Side-chain changes in a minibinder against Ala-tRNA(Pro) deacylase

A protein surface that mixes an exposed strand, nonpolar side chains and charges poses a chemical problem: a binder must cover the greasy parts while giving a partner to each polar group it takes away from water. The site considered here, on the Ala-tRNA(Pro) deacylase of Streptococcus henryi, is such a surface. All structures and binding effects described below were inferred by computation, and none was observed experimentally.

Target sequence: MTYLENRFGITEAAVYQLLTENGINYKVIEHHPITRVSEVNFTFEGQALKNLLLTNRKETCFYLLVTSADKEVDLKVVAGQLDSGRLHFASADLVMETLGLPVGTVSPFALLFPPEKAVKLVLDVAINQQNTLGFHPARNDKTLLLTYPDFIKLFIEQISLVKTR

Starting minibinder, 65 residues: MKLRVEIDKKGGNEYAMKIRFEDPDTETELTLLAKNIEELLEEFEEVLPAIEEVFKALLERRRRR

A model of the two together, with the target as the first chain:
């Protein structure tokens, strides 16, 4: 199954509408379904990213970390900066429960269709501000491209910055 | 809007810099950790471009009000 079932009203059309309503210019690239980073076989201008849901032991705090796809993340460093206590990667089941998306299609856009649980957007500060950023628009056979400044503008209300190592 | 920067010596060889935007439109913050003040300031210099982008986004939002 390359298409997502949207449990929280997240659809491809809703993502595009939200971007248009916010005056954000974007491009969409169509490609074969991508379920892992190793399956990327297309070229776009920008940095390949990954979106990782992090949580604490009690599962009371949630963070969606956006970082470079090839970067190793030191969860102790991230936890220290967030003052969160020990962090771990959320299981696939917890990602679906929290964001309404399978892990392979997670993107920050899920946070704009607010989950019942509060999730903070956390951006790796090392991401180059000149890069075009790519995210899945609720499906893993398309990539939506927008500029770094437009990404910040869109998420300004709840974004935090971290170093991942 | 204001940018608040606080530097604390946590004891031993640990320093923390907390960078927080004081603005009703954001909760953006960043904490840097380093073993000494020189390393902490180098870390701050590296993150300045990202901080600038947050400022630009906040200024644009105020113009729309």
């Amino acid at each position: 199954m390359t298409y997502l079932e949207n449990r929280f009203g997240i659809t491809e059309a809703a993502v595009y509408q939200l971007l248009t309503e916010n005056g954000i210019n974007y491009k969409v690239i169509e490609h074969h379904p991508i379920t892992r980073v190793s399956e990327v076989n297309f070229t776009f201008e920008g940095q390949a990213l990954k979106n990782l849901l992090l949580t604490n032991r009690k599962e009371t705090c949630f963070y969606l970390l956006v970082t470079s796809a090839d970067k190793e993340v030191d969860l102790k460093v991230v936890a220290g900066q967030l003052d969160s206590g020990r962090l771990h990667f959320a299981s696939a089941d917890l990602v679906m429960e929290t964001l309404g998306l399978p892990v392979g299609t997670v993107s920050p856009f899920a946070l704009l269709f607010p989950p019942e649980k509060a999730v903070k957007l956390v951006l790796d500060v090392a991401i180059n501000q000149q890069n075009t950023l790519g995210f899945h628009p609720a499906r893993n056979d398309k990539t939506l491209l927008l500029t770094y400044p437009d990404f910040i503008k869109l998420f300004i209300e709840q974004i935090s910055l971290v170093k991942t190592r | 809007m204001k940018l608040r920067v606080e530097i604390d010596k946590k004891g031993g060889n640990e320093y923390a810099m907390k960078i927080r935007f004081e603005d009703p439109d954001t909760e953006t913050e960043l904490t840097l950790l380093a073993k000494n003040i020189e390393e902490l300031l180098e870390e701050f210099e590296e993150v300045l471009p990202a901080i600038e982008e947050v400022f630009k986004a906040l200024l644009e939002r105020r113009r729309r009000r």

In the starting model, the binder's third strand ran along the target strand containing I159 and L161, while the binder's helix lay across target Y148, I152, K153 and I156. Each variant was made from the best design up to that point, called the parent sequence, and compared with it. Substitutions always refer to the binder.

Variant 1. A50->Y and E60->D both altered the helix. A50 had only grazed target V125, Q129, Y148 and L161, and E60 had formed a salt bridge with target K153. The variant was expected to be a much weaker binder and was dropped. It could not be placed reliably on the target, leaving no contacts to explain the result. The tyrosine hydroxyl may have suited the largely nonpolar patch poorly, or the shorter aspartate may have fallen short of the lysine.

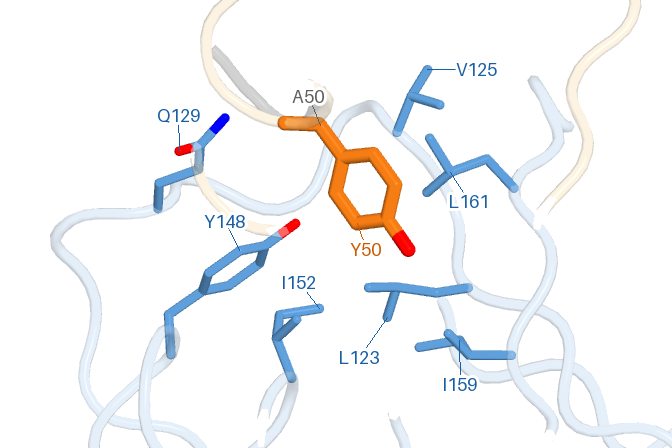
A50->Y is shown near target V125, Q129, Y148 and L161, with the old side chain gray, the new one orange and target residues blue. Here and below, any dashes link polar atoms that lie close in one sampled model; the text follows the consensus of the predictions, so the two can differ.

Variant 2. L30->I changed a strand residue that had rested against target L161 and V162. The modelled interaction got stronger, and this became the parent sequence. I30 touched only L161, but binder E29 gained a backbone hydrogen bond with target I159, and binder T28 gained one to the backbone of target I156. Isoleucine branches at its beta carbon and favors extended backbones, so it probably helped by settling the strand against its partner.

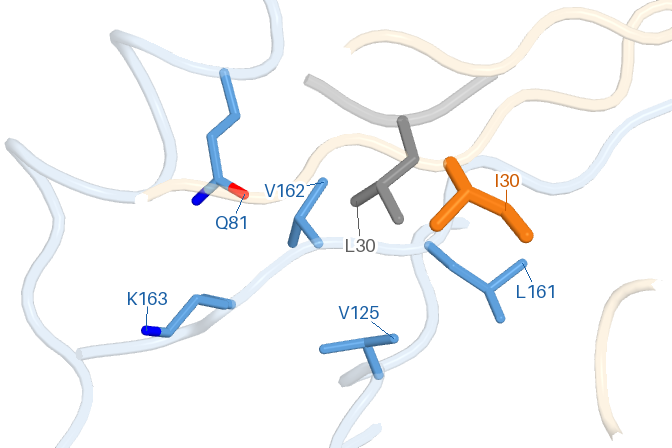
L30->I is shown with target L161, V162 and K163.

Variant 3. I30->L restored the original strand residue beside target L161, while E43->L replaced a helix glutamate that had formed a salt bridge with target K163. The pair was predicted to be very harmful and was discarded. No trustworthy complex emerged. This sequence differed from the starting design only at position 43, which implicated E43->L, plausibly because leucine could not compensate the lysine's charge.

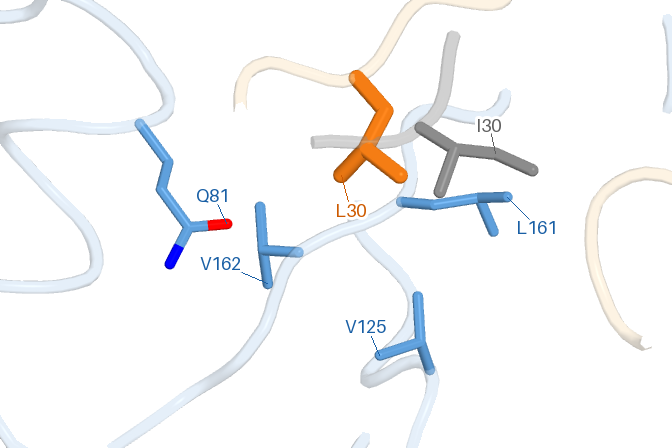
I30->L is shown with target Q81, V125, L161 and V162.

Variant 4. E27->Y and A57->W introduced aromatic rings into the strand and helix. E27 had touched target Q158 and made a backbone hydrogen bond with target E157, while A57 had sat against target K153 and I156. The variant was predicted to bind far more weakly, so the parent sequence stayed. Its position on the target was too uncertain to interpret. Tryptophan may have been too large for the space alanine had occupied, although the tyrosine could also have been responsible.

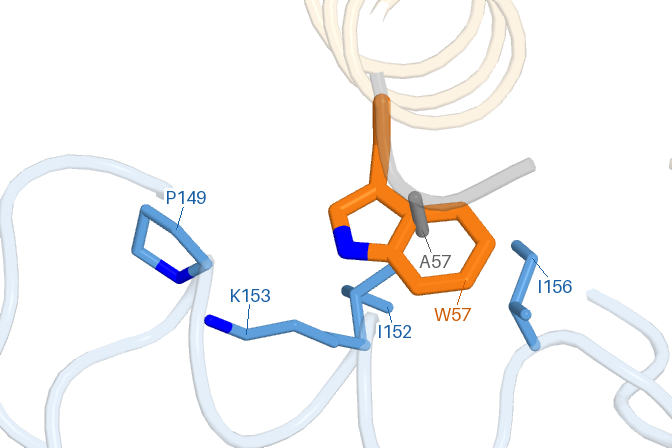
A57->W is shown with target I152, K153 and I156.

Variant 5. T31->F replaced a strand residue that had touched target Q81 and shared a backbone hydrogen bond with target L161. The modelled interaction got much stronger, and the substitution was carried forward. F31 preserved those contacts and also reached target V162. The ring probably covered nonpolar surface beyond the reach of threonine without disturbing the backbone pairing at that position.

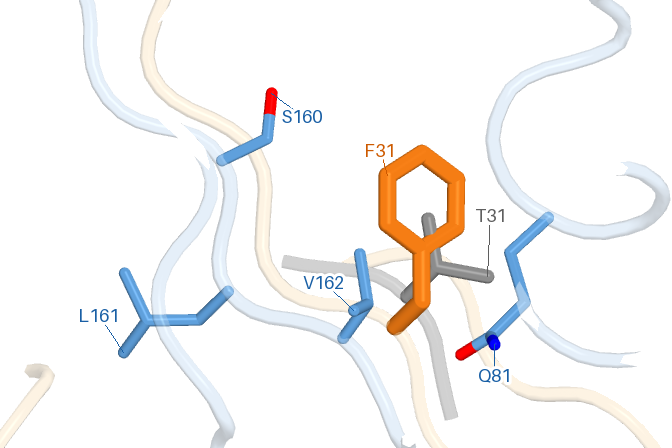
T31->F is shown with target Q81, L161 and V162.

Variant 6. A50->F and E53->I changed residues about one helical turn apart. In the parent sequence, A50 had touched target Q129 and Y148, and E53 had touched target P149. Together the substitutions were predicted to be helpful, and both were kept. F50 lay against target Y148, I152 and L161, with its backbone hydrogen-bonded to Q129, while I53 met Y148, P149 and I152. Broader nonpolar coverage was the likely benefit, though neither substitution could claim it alone. The result also argued against ring size as the sole problem in variant 1.

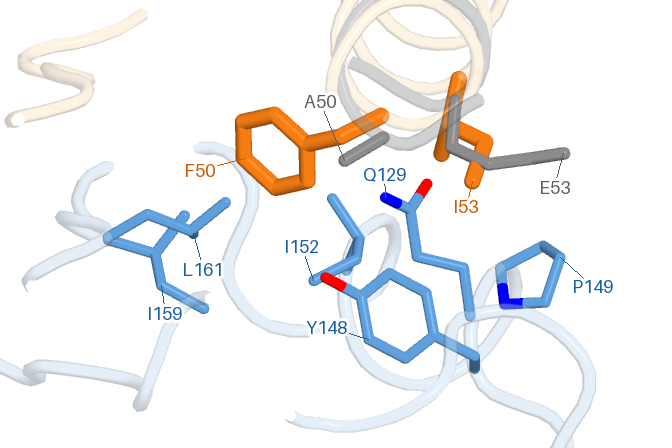
A50->F and E53->I are shown with target Y148, P149, I152 and L161.

Variant 7. E43->V and E60->M exchanged two helix glutamates for nonpolar residues. E43 had formed a salt bridge with target K163, and E60 with target K153. A far weaker binder was expected, and the variant was set aside. Neither new side chain held a lasting contact with the target, and binder L33 lost its backbone hydrogen bond to K163. The lysines apparently needed charged partners, although the cost could not be divided between the two positions.

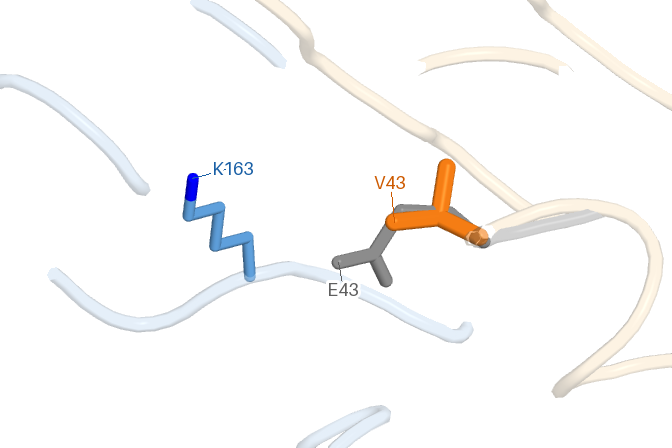
E43->V is shown with target K163.

Variant 8. E27->N and L33->I lay toward opposite ends of the contacting strand. E27 had touched target Q158 and paired its backbone with target E157, while L33 had touched target Q81 and hydrogen-bonded through its backbone to target K163. The pair was predicted to be harmless but offered no gain, and the parent sequence was retained. Both new residues reproduced these contacts, probably because backbone hydrogen bonds depend little on such side-chain changes.

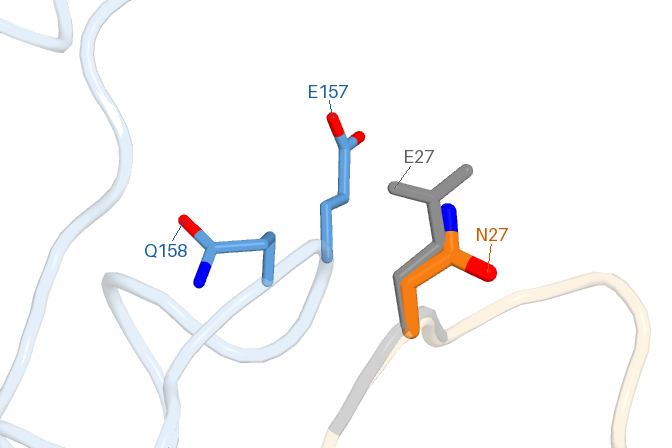
E27->N is shown with target E157 and Q158.

Variant 9. T26->V and T28->V each swapped a hydroxyl for a methyl group. Loop residue T26 had hydrogen-bonded to the backbone of target I156, and strand residue T28 to that of target I159, which it also leaned against. Predicted binding was essentially unchanged, so the variant was not adopted. V26 touched target I156 and E157, and V28 touched I156 and I159. Binder E27 gained a salt bridge with target K120 and a backbone hydrogen bond with I159. The new contacts seemed to balance the lost threonine hydrogen bonds.

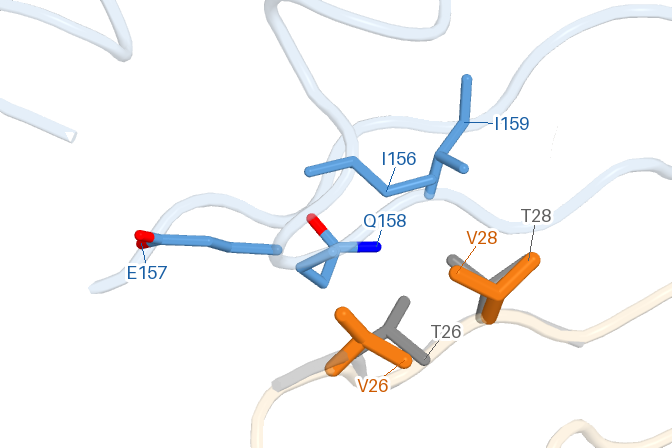
T26->V and T28->V are shown with target I156, E157 and I159.

Variant 10. A57->I and R61->A altered the later turns of the helix. Both old residues had touched target I156, and R61 had also formed a salt bridge with target E157. The modelled interaction stayed about as strong, and the parent sequence remained. I57 reached target I152, K153 and I156, whereas A61 made no persistent contact. A gain at one position may have offset a loss at the other, or both may have mattered little.

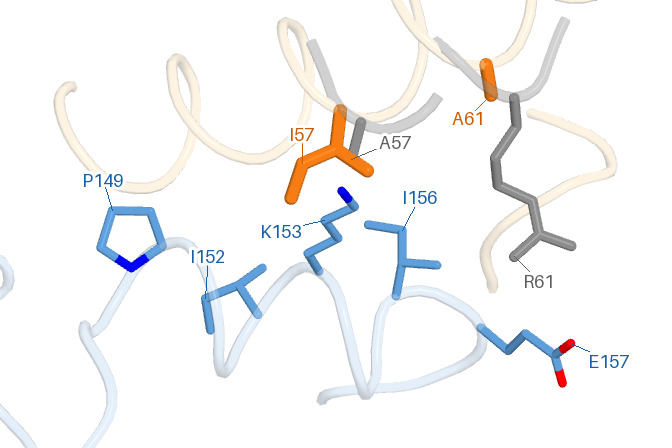
A57->I and R61->A are shown with target I152, K153, I156 and E157.

Variant 11. T28->V was combined with F50->I. T28 had touched target I159 and hydrogen-bonded to its backbone, while F50 had contacted target Y148, I152 and L161, with a backbone hydrogen bond to Q129. This variant was predicted to bind more tightly and became the parent sequence. V28 nestled against target I156 and I159, and binder E27 gained the same bonds to target K120 and I159 as in variant 9. I50 retained only Y148 and L161. The smaller side chain may have let the helix and strand seat better together, but the contacts did not establish which substitution helped.

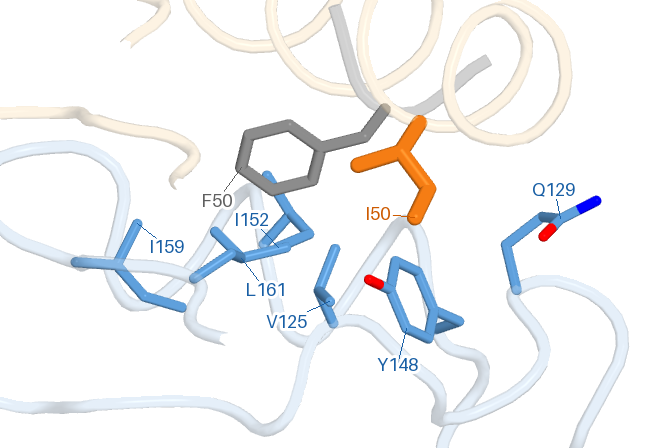
F50->I is shown with target Y148, I152 and L161.

Variant 12. R64->Q removed a positive charge near the binder's C-terminus. R64 had hydrogen-bonded to the backbone of target N22 while lying close to the like charge of target K153. The substitution was predicted to be neutral and was not kept. Q64 had no stable partner on the target, so relief from repulsion may have cancelled the loss of the hydrogen bond.

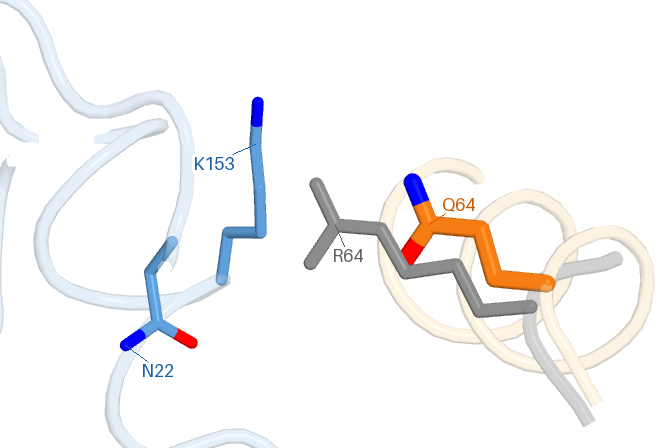
R64->Q is shown with target N22 and K153.

Variant 13. E29->D accompanied R64->Q. Strand residue E29 had made backbone hydrogen bonds with target I159 and L161, and R64 had lain by target N22 and K153. No appreciable change in binding was predicted, leaving the parent sequence in place. D29 kept the backbone pairing and Q64 again lost contact. Position 29 appeared to contribute through its main chain, making the length of its side chain unimportant.

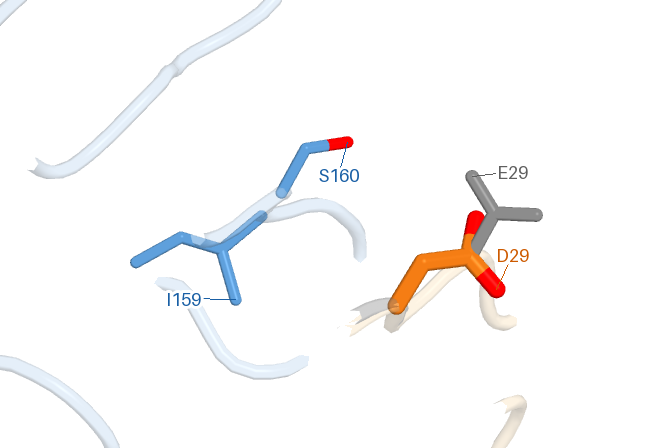
E29->D is shown with target I159 and S160.

Variant 14. L33->I was made alone, at the strand position that had touched target Q81 and formed a backbone hydrogen bond to target K163. It was predicted to be harmless, without any advantage, and was not carried forward. I33 maintained both interactions, suggesting that either isomer covered this spot adequately.

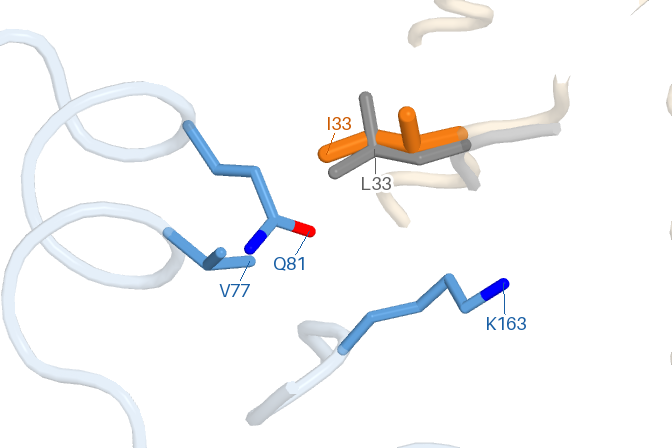
L33->I is shown with target V77, Q81 and K163.

Variant 15. R61->Y replaced the helix arginine that had lain against target I156 and E157 and formed a salt bridge with the latter. The variant was expected to bind about as well as the parent sequence, which was retained. Y61 touched the same residues and hydrogen-bonded to E157. Together with variant 10, this suggested that the salt bridge was dispensable.

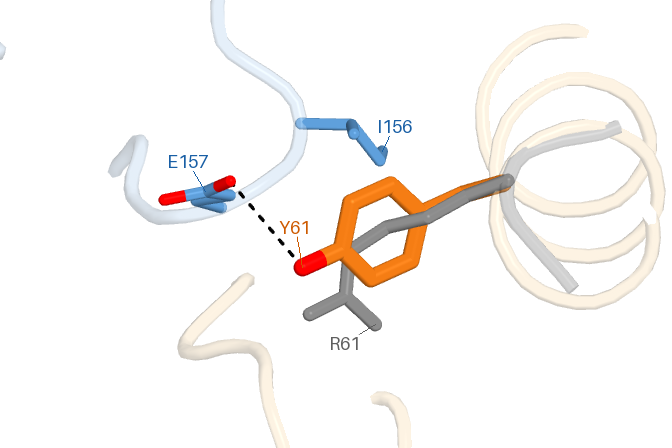
R61->Y is shown with target I156 and E157.

Variant 16. L33->V and I53->S shortened a strand and a helix side chain. L33 had contacted target Q81 and K163, while I53 had spanned target Q129, Y148, P149 and I152. The modelled interaction got weaker, and the variant was rejected. V33 preserved its contacts, but S53 touched only P149. Uncovering the nonpolar patch was the likelier cause, although the serine was not tested alone.

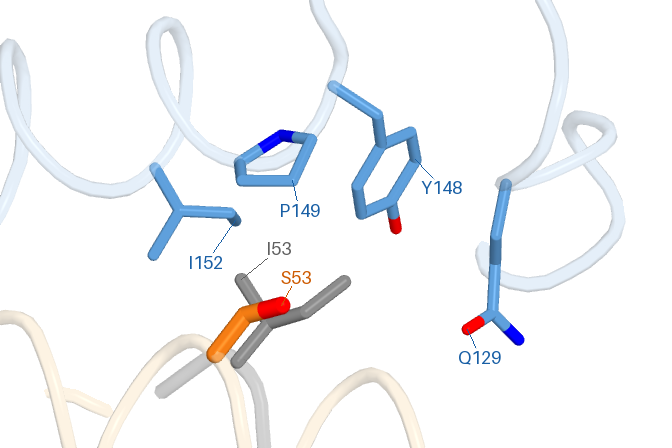
I53->S is shown with target Q129, Y148, P149 and I152.

The best design overall was variant 11, carrying T28->V, L30->I, T31->F, A50->I and E53->I relative to the start. It had a confidently modelled interface and was predicted to bind much more tightly than the starting design.

Final sequence: MKLRVEIDKKGGNEYAMKIRFEDPDTEVEIFLLAKNIEELLEEFEEVLPIIEIVFKALLERRRRR

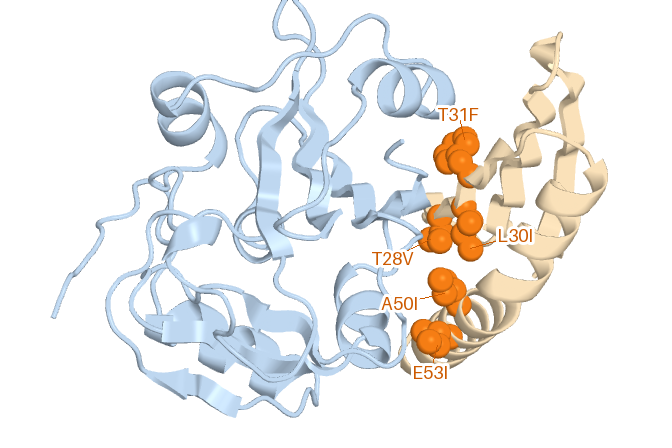
The final complex is shown with the target pale blue, the binder pale orange and the side chains that differ from the start as orange spheres.

For this target, the predictions favored a binder strand paired through its backbone with target E157, I159 and L161. The clearest support was for beta-branched isoleucine at binder position 30 and phenylalanine at 31, reaching target Q81 and V162. Valine at 28 and sizeable nonpolar residues at 50 and 53, covering target I156, I159, Y148, P149, I152 and L161, were favored in combination. The predictions also favored keeping glutamate at binder position 43, opposite target K163, and less certainly at 60, opposite K153. Binder positions 29, 33, 61 and 64 tolerated the replacements described above with no predicted gain. Nonpolar replacement of E43 was the clearest thing to avoid, while serine at 53, tyrosine at 27 or 50, tryptophan at 57 and changes to E60 each remained suspect from paired substitutions.